Student: The target is a coiled coil domain-containing protein from Methylobacter.

Target sequence: MKQREVYEHKLQTQLDEWNAAIDQLKVRADQAEADAKVEYDKHIDELRQKQQIALSKLEELRQAGDEAWENLKADVEAASNSLGESVNLATARFK

Starting binder: SKEEIIEALREIIEDLNDQLDEAREEVEESGSEEGMIMYLIMRQIVKEFISEIEELIEELENS

Structure prediction before any mutation:
Amino acid sequence: MKQREVYEHKLQTQLDEWNAAIDQLKVRADQAEADAKVEYDKHIDELRQKQQIALSKLEELRQAGDEAWENLKADVEAASNSLGESVNLATARFK
Amino acid sequence: SKEEIIEALREIIEDLNDQLDEAREEVEESGSEEGMIMYLIMRQIVKEFISEIEELIEELENS
């Protein structure tokens, strides 16, 4: 039995368990009271918007030549920081 | 240089993981079930972006 096959099976099992836990938590979040659900949706929508901006900047960097790298690096860094800050802002809501 | 780009991308990944760890610790300290649910959803969204950075790093290493 190859060591790679054992590792890949273990990783897939962990991913399946993780996805199942996330699905259960998503169902519970969907069952939350209407006011809480609106607040969840707002934070999730904002994070998705920031994710799309960061992905767009990353794609621009991927397609750029070396001449454009420094400017695009700064854009990717800024979008990434905004994404991370949104996580902290949203979780602070539930302290 | 390509190595500098890769290092910058790796630093972005490290910073994002640090922020996720901080958010997780704060939510766990709060004991809020709703906060944990929110954190797990947001973690997945951030991990999607991290995966794209990792793919770009791999492309640069193989070019």
């Amino acid at each position: 039995m190859k060591q790679r096959e054992v590792y890949e099976h273990k990783l897939q099992t962990q991913l399946d368990e993780w996805n199942a836990a996330i699905d259960q938590l998503k169902v519970r979040a969907d069952q939350a009271e209407a006011d809480a659900k609106v607040e969840y949706d707002k934070h999730i929508d904002e994070l998705r918007q920031k994710q799309q901006i960061a992905l767009s900047k990353l794609e621009e960097l991927r397609q750029a030549g070396d001449e454009a790298w420094e400017n695009l690096k700064a854009d990717v860094e800024a979008a990434s920081n905004s994404l991370g800050e949104s996580v902290n802002l949203a979780t602070a809501r539930f302290k | 240089s390509k190595e500098e780009i890769i290092e910058a991308l790796r630093e972005i990944i490290e910073d994002l993981n640090d922020q996720l760890d901080e958010a997780r610790e704060e939510v766990e300290e709060s004991g809020s079930e709703e906060g944990m649910i929110m954190y797990l959803i947001m973690r997945q969204i951030v991990k999607e972006f991290i995966s794209e950075i990792e793919e770009l790093i791999e492309e640069l290493e193989n070019s």

Tutor: All structures and effects on binding here come from computation, not from experiment.

Student: What does L16Y/A23S do to the binder?

Tutor: Predicted binding is greatly reduced, and the variant has no reliable placement on the target. In the binder's first helix, L16 rests against target S80, while A23 only grazes target V87, N88 and T91. A bulky tyrosine may not fit between the helices, but the mutations cannot be judged separately.

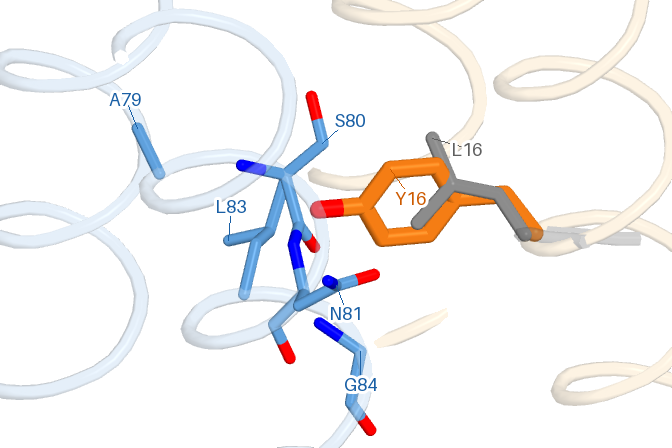
L16Y is overlaid on the starting pose near target S80 and G84, with the old side chain gray, the new one orange and target residues blue. Only one of the repeated predictions is pictured each time, with dashes for its possible hydrogen bonds; some don't hold up in repeat predictions, and the text doesn't count them.

Student: What about V27E/G35I?

Tutor: Predicted binding is sharply reduced, with no dependable pose. Binder V27 lies against target T91, and G35, in the second helix, just brushes target F94. Glutamate may put a charge where nonpolar packing is needed, and isoleucine may overfill the space that glycine leaves.

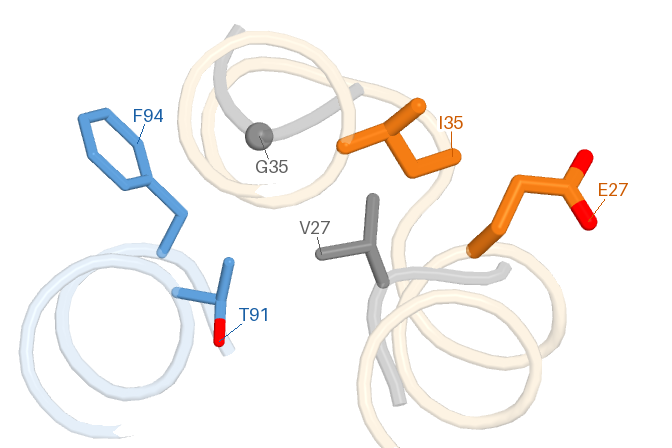
V27E/G35I is overlaid on the starting pose beside target T91 and F94.

Student: And L20A/I37E/M42L/E48S?

Tutor: This variant has greatly reduced predicted binding and an uncertain pose. Binder L20 and M42 share target V87, and M42 also reaches target L47 and A90. Binder E48 makes a salt bridge with target R48 and a hydrogen bond with Q51, whereas binder I37 has no consistent partner. Shorter side chains could weaken both the greasy patch and the polar links.

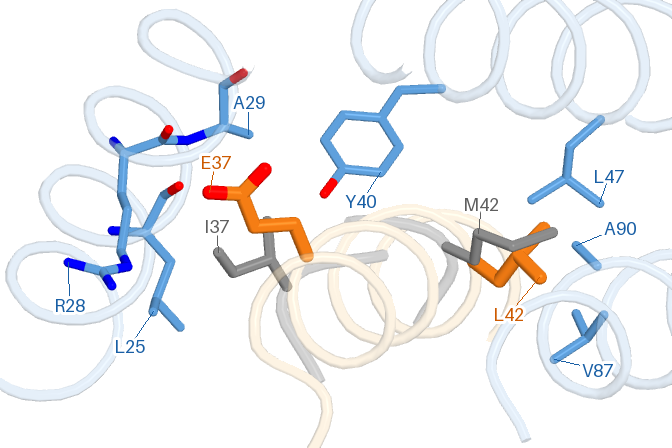
M42L and I37E are overlaid on the starting pose, with target R28, Y40, L47, V87 and A90.

Student: How does M38F/L56Y fare?

Tutor: Predicted binding is improved, making this the incumbent, the best design so far. Both mutations lie in the second helix. Binder M38 meets target Y40, H43 and F94; phenylalanine keeps these and adds I44 and A90. Its broad ring plausibly fills this partly aromatic pocket better. Binder Y56 trades the leucine's contact with target L58 for L61 and keeps R62. Elsewhere, binder Q44 reaches target W18, and binder Q19 loses a hydrogen bond to the target's E85 backbone. The gain belongs to the pair of mutations.

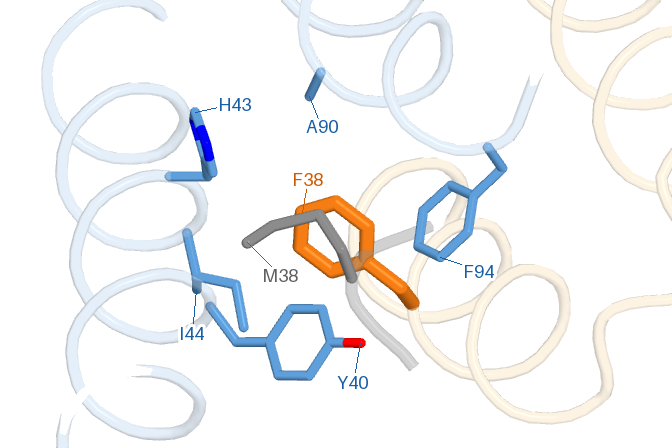
M38F is shown among target Y40, H43, I44, A90 and F94.

Student: Starting from that incumbent, what does I12K/L40V do?

Tutor: It leaves predicted binding far lower and the pose unresolved. Binder I12 nestles against target V76 and E77, while binder L40 has no regular target contact. Lysine might seem a match for E77, but it probably covers the valine less well. L40V could also disturb the binder's own helix.

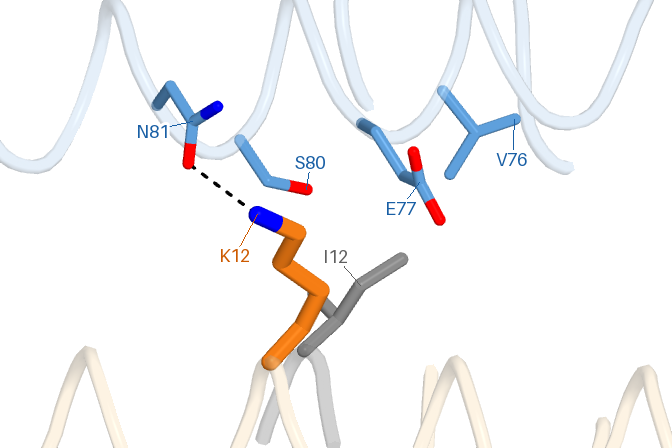
I12K is shown near target V76, E77, S80 and N81.

Student: What happens with A23V/I41T/I45V/E52V?

Tutor: Predicted binding is heavily reduced, and no trustworthy pose emerges. In the incumbent, binder A23 touches target T91, binder I41 meets target W18 and I44, binder I45 meets target L47, R48 and Q51, and binder E52 lies on target L55. Trimming both isoleucines probably removes central packing, and the added valines favor a helix less than the residues they replace.

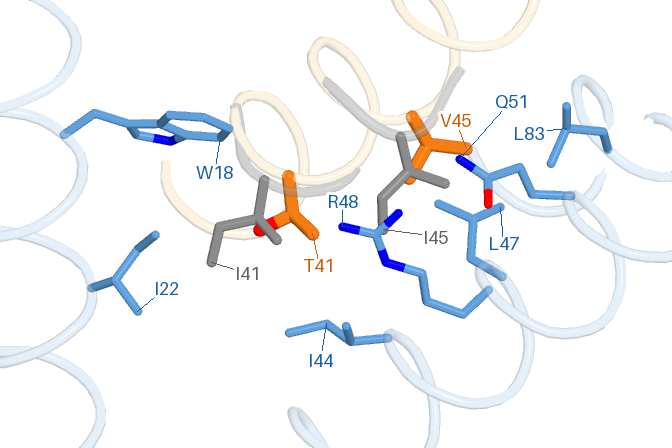
I41T and I45V are overlaid on the incumbent's pose near target W18, I44, L47, R48 and Q51.

Student: And Q19M/M42F/F49L/E59A?

Tutor: The result is a large reduction in predicted binding, without a credible pose. Binder F49 spans target A54, L55, L58, S80 and L83, a pocket that leucine may underfill. Phenylalanine may crowd the site of binder M42, methionine removes the polar tip of binder Q19 beside target G84, and alanine cannot keep binder E59's salt bridge to target R62. Any of these could contribute.

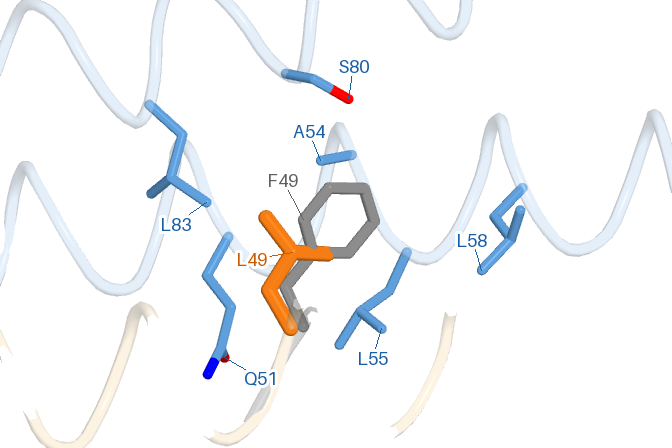
F49L is overlaid on the incumbent's pose among target A54, L55, L58, S80 and L83.

Student: What of I45F/E59D?

Tutor: Predicted binding is greatly reduced, and the placement is unreliable. The ring may be too large for binder I45's seat beside target L47 and Q51, and the shorter aspartate may struggle to reach target R62. With the earlier valine, this hints that isoleucine is well sized, though neither replacement comes alone.

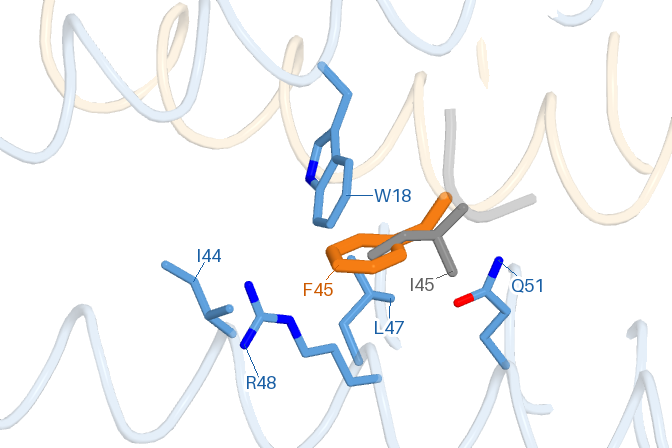
I45F is shown beside target I44, L47, R48 and Q51.

Student: What does Q19H do?

Tutor: It improves predicted binding and joins the incumbent. Binder Q19 rests on target G84, with its backbone hydrogen bonded to target N88. Histidine keeps both contacts, packs against target E85 and N88, and adds hydrogen bonds to the G84 backbone and to N88. Glycine leaves the target's backbone exposed, which likely suits a flat, polar ring. Binder L20 loses target V87 and binder A23 loses a hydrogen bond to N88, but this single mutation is still a net gain.

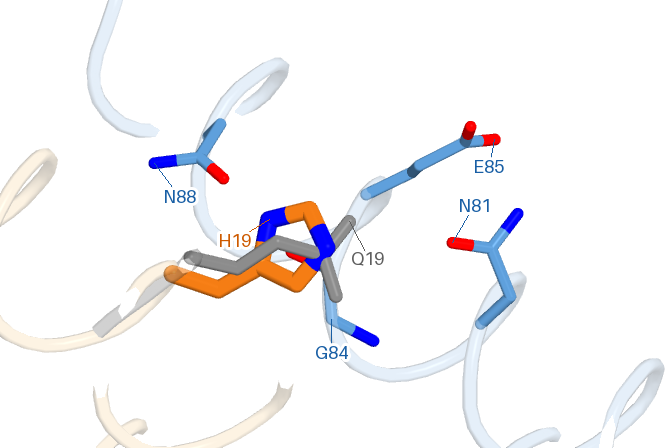
Q19H is shown with target N81, G84, E85 and N88.

Student: How about E26D/E34L/I37A/E48Q?

Tutor: Predicted binding is improved, and all four mutations carry forward. Binder E34 hardly engages the target, whereas leucine settles against target W18, L25 and Y40. Binder A37 now touches W18 too, perhaps because a small side chain lets it approach. Binder Q48 keeps the hydrogen bond to target Q51, adds one to target R48 and rests on target Y7. Binder D26 still touches target K95, but loses the salt bridge to it and a hydrogen bond to target T91. New nonpolar packing may outweigh those losses, although no mutation is isolated.

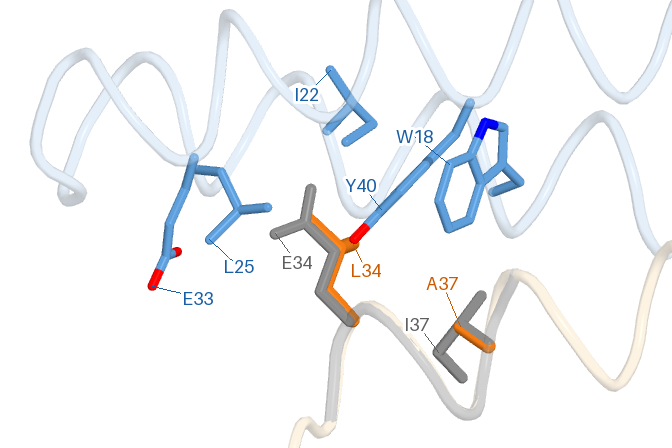
E34L and I37A are shown near target W18, L25 and Y40, with the old binder overlaid on the new pose.

Student: What is the effect of H19N/Y56I?

Tutor: Predicted binding is steeply reduced, with no convincing pose. Asparagine can form hydrogen bonds, but may lack the reach and surface of binder H19 across target G84, E85 and N88. Isoleucine also removes the ring that binder Y56 lays on target L61 and R62.

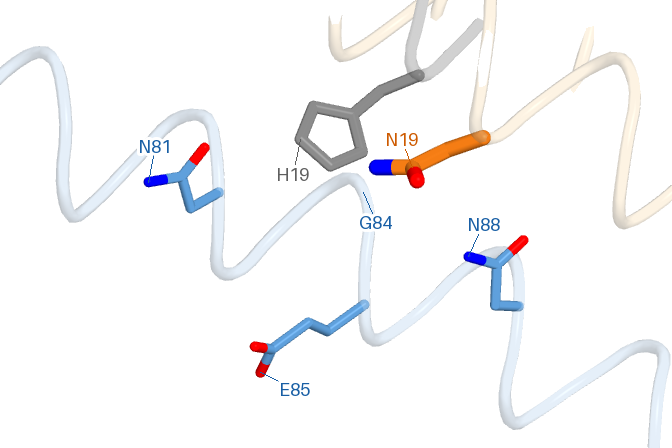
H19N is shown near target G84, E85 and N88.

Student: And H19R/D26E/L34D/Y56I?

Tutor: Here predicted binding is greatly reduced, and the binder shifts. Binder R19 forms hydrogen bonds with target N81, N88 and the G84 backbone, while binder E26 and D34 make salt bridges with target K95 and R28, respectively. However, D34 gives up target W18 and L25, and binder I56 touches target L58 instead of L61. Binder V27 also leaves target T91, and binder M42 leaves target A90. The added polar links apparently cannot make up for the lost packing.

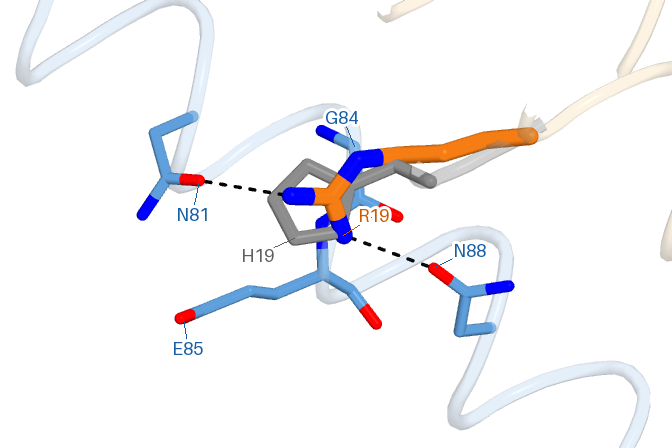
H19R is shown with target N81, G84, E85 and N88.

Student: What does I5F/D26E give?

Tutor: It gives much reduced predicted binding and no settled pose. Binder I5 tucks against target W69 and K73, where a rigid ring may not fit. Binder D26 touches target K95, and glutamate has already served there in earlier incumbents, so I5F is the likelier cause.

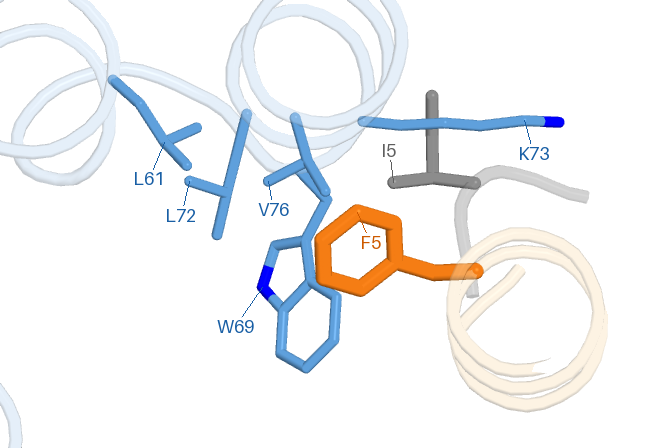
I5F is shown near target W69, L72, K73 and V76.

Student: How does S1T/L16Q/F38I/Q48H compare?

Tutor: Predicted binding is strongly reduced. Binder I38 keeps only target Y40 and F94, giving up the phenylalanine's contacts with W18, H43, I44 and A90. Binder H48 keeps target Q51 but loses Y7 and R48. Binder Q16 gains a hydrogen bond to the target's S80 backbone, and binder position 1 has little contact either way. Despite some new contacts elsewhere, the emptier pocket around position 38 is a plausible cause.

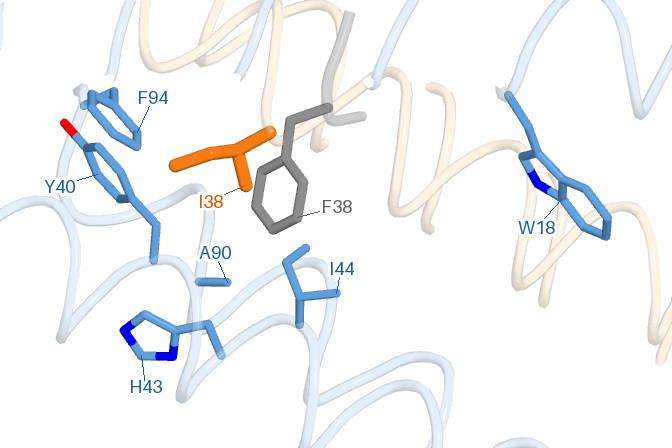
F38I is shown among target W18, Y40, H43, I44, A90 and F94.

Student: What about L34E/F38M/E55I/Y56L?

Tutor: Predicted binding is reduced, though less severely. Three of the mutations restore starting residues. Binder E34 loses target W18 and L25, binder M38 loses target W18 and I44, and binder L56 swaps target L61 for L58. Binder position 55 stays at the fringe, near target R62. This supports the value of L34, F38 and Y56 as a group.

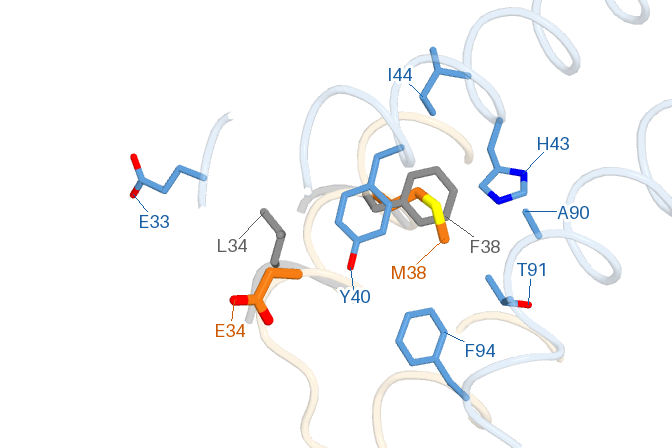
F38M and L34E are shown near target Y40, H43, I44, A90 and F94.

Student: And I5V/A23L?

Tutor: Predicted binding is greatly reduced. Binder V5 keeps target W69 but loses K73. Binder L23 extends the alanine's contact with target T91 to V87, A90 and F94, yet binder H19 loses target E85 and its backbone hydrogen bond to N88, and binder V27 loses T91. The leucine may wedge its neighbors away, so a residue can gain contacts in a design that fares worse.

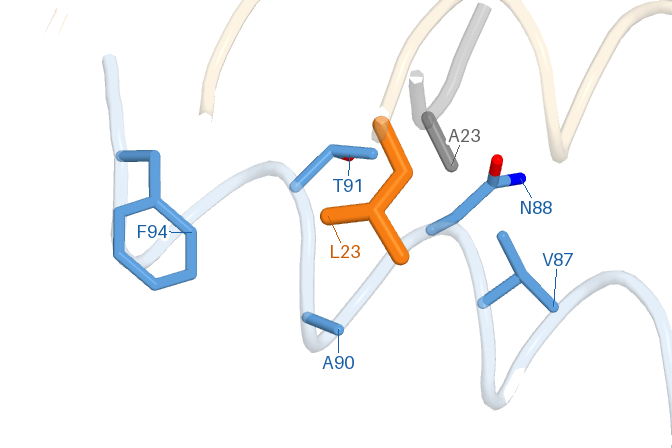
A23L is shown with target V87, N88, A90, T91 and F94.

Student: Which design is best overall?

Tutor: It is the incumbent carrying Q19H/E26D/E34L/I37A/M38F/E48Q/L56Y. Its predicted binding is greatly improved over the start, and its interface is modelled with confidence.

Final binder: SKEEIIEALREIIEDLNDHLDEAREDVEESGSELGMAFYLIMRQIVKQFISEIEEYIEELENS

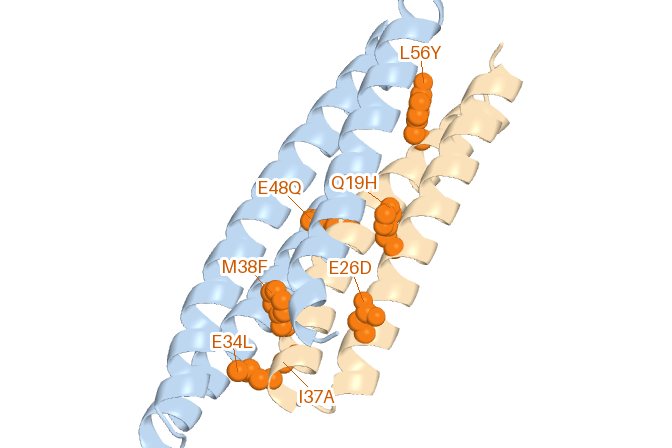
The final complex has the target in pale blue and the binder in pale orange, with side chains that differ from the start as orange spheres.

Student: So what does this target want from a binder?

Tutor: The predictions favor a well-fitted nonpolar face on the binder's second helix. That means aromatic F38 in the pocket around target Y40, I44 and F94, and F49 against target L55, L58 and L83. Between them lie the medium-sized I41, M42 and I45. Binder L34 and small A37 cover target W18, while Y56 covers target L61 and R62.

On the first helix, they favor isoleucines at 5 and 12 against target W69 and V76, a small residue at 23, and V27 against target T91. The clearest single gain is binder H19, which both packs and forms hydrogen bonds around target G84 and N88. Polar support comes from binder Q48 at target R48 and Q51, and binder E59 at target R62.

The predictions argue against shrinking the aromatic anchors, adding bulk at binder positions 5, 16, 23 or 45, and trading nonpolar packing for charge at 12, 27 or 34. Those warnings are tentative for any one position, since each rests on variants with several mutations.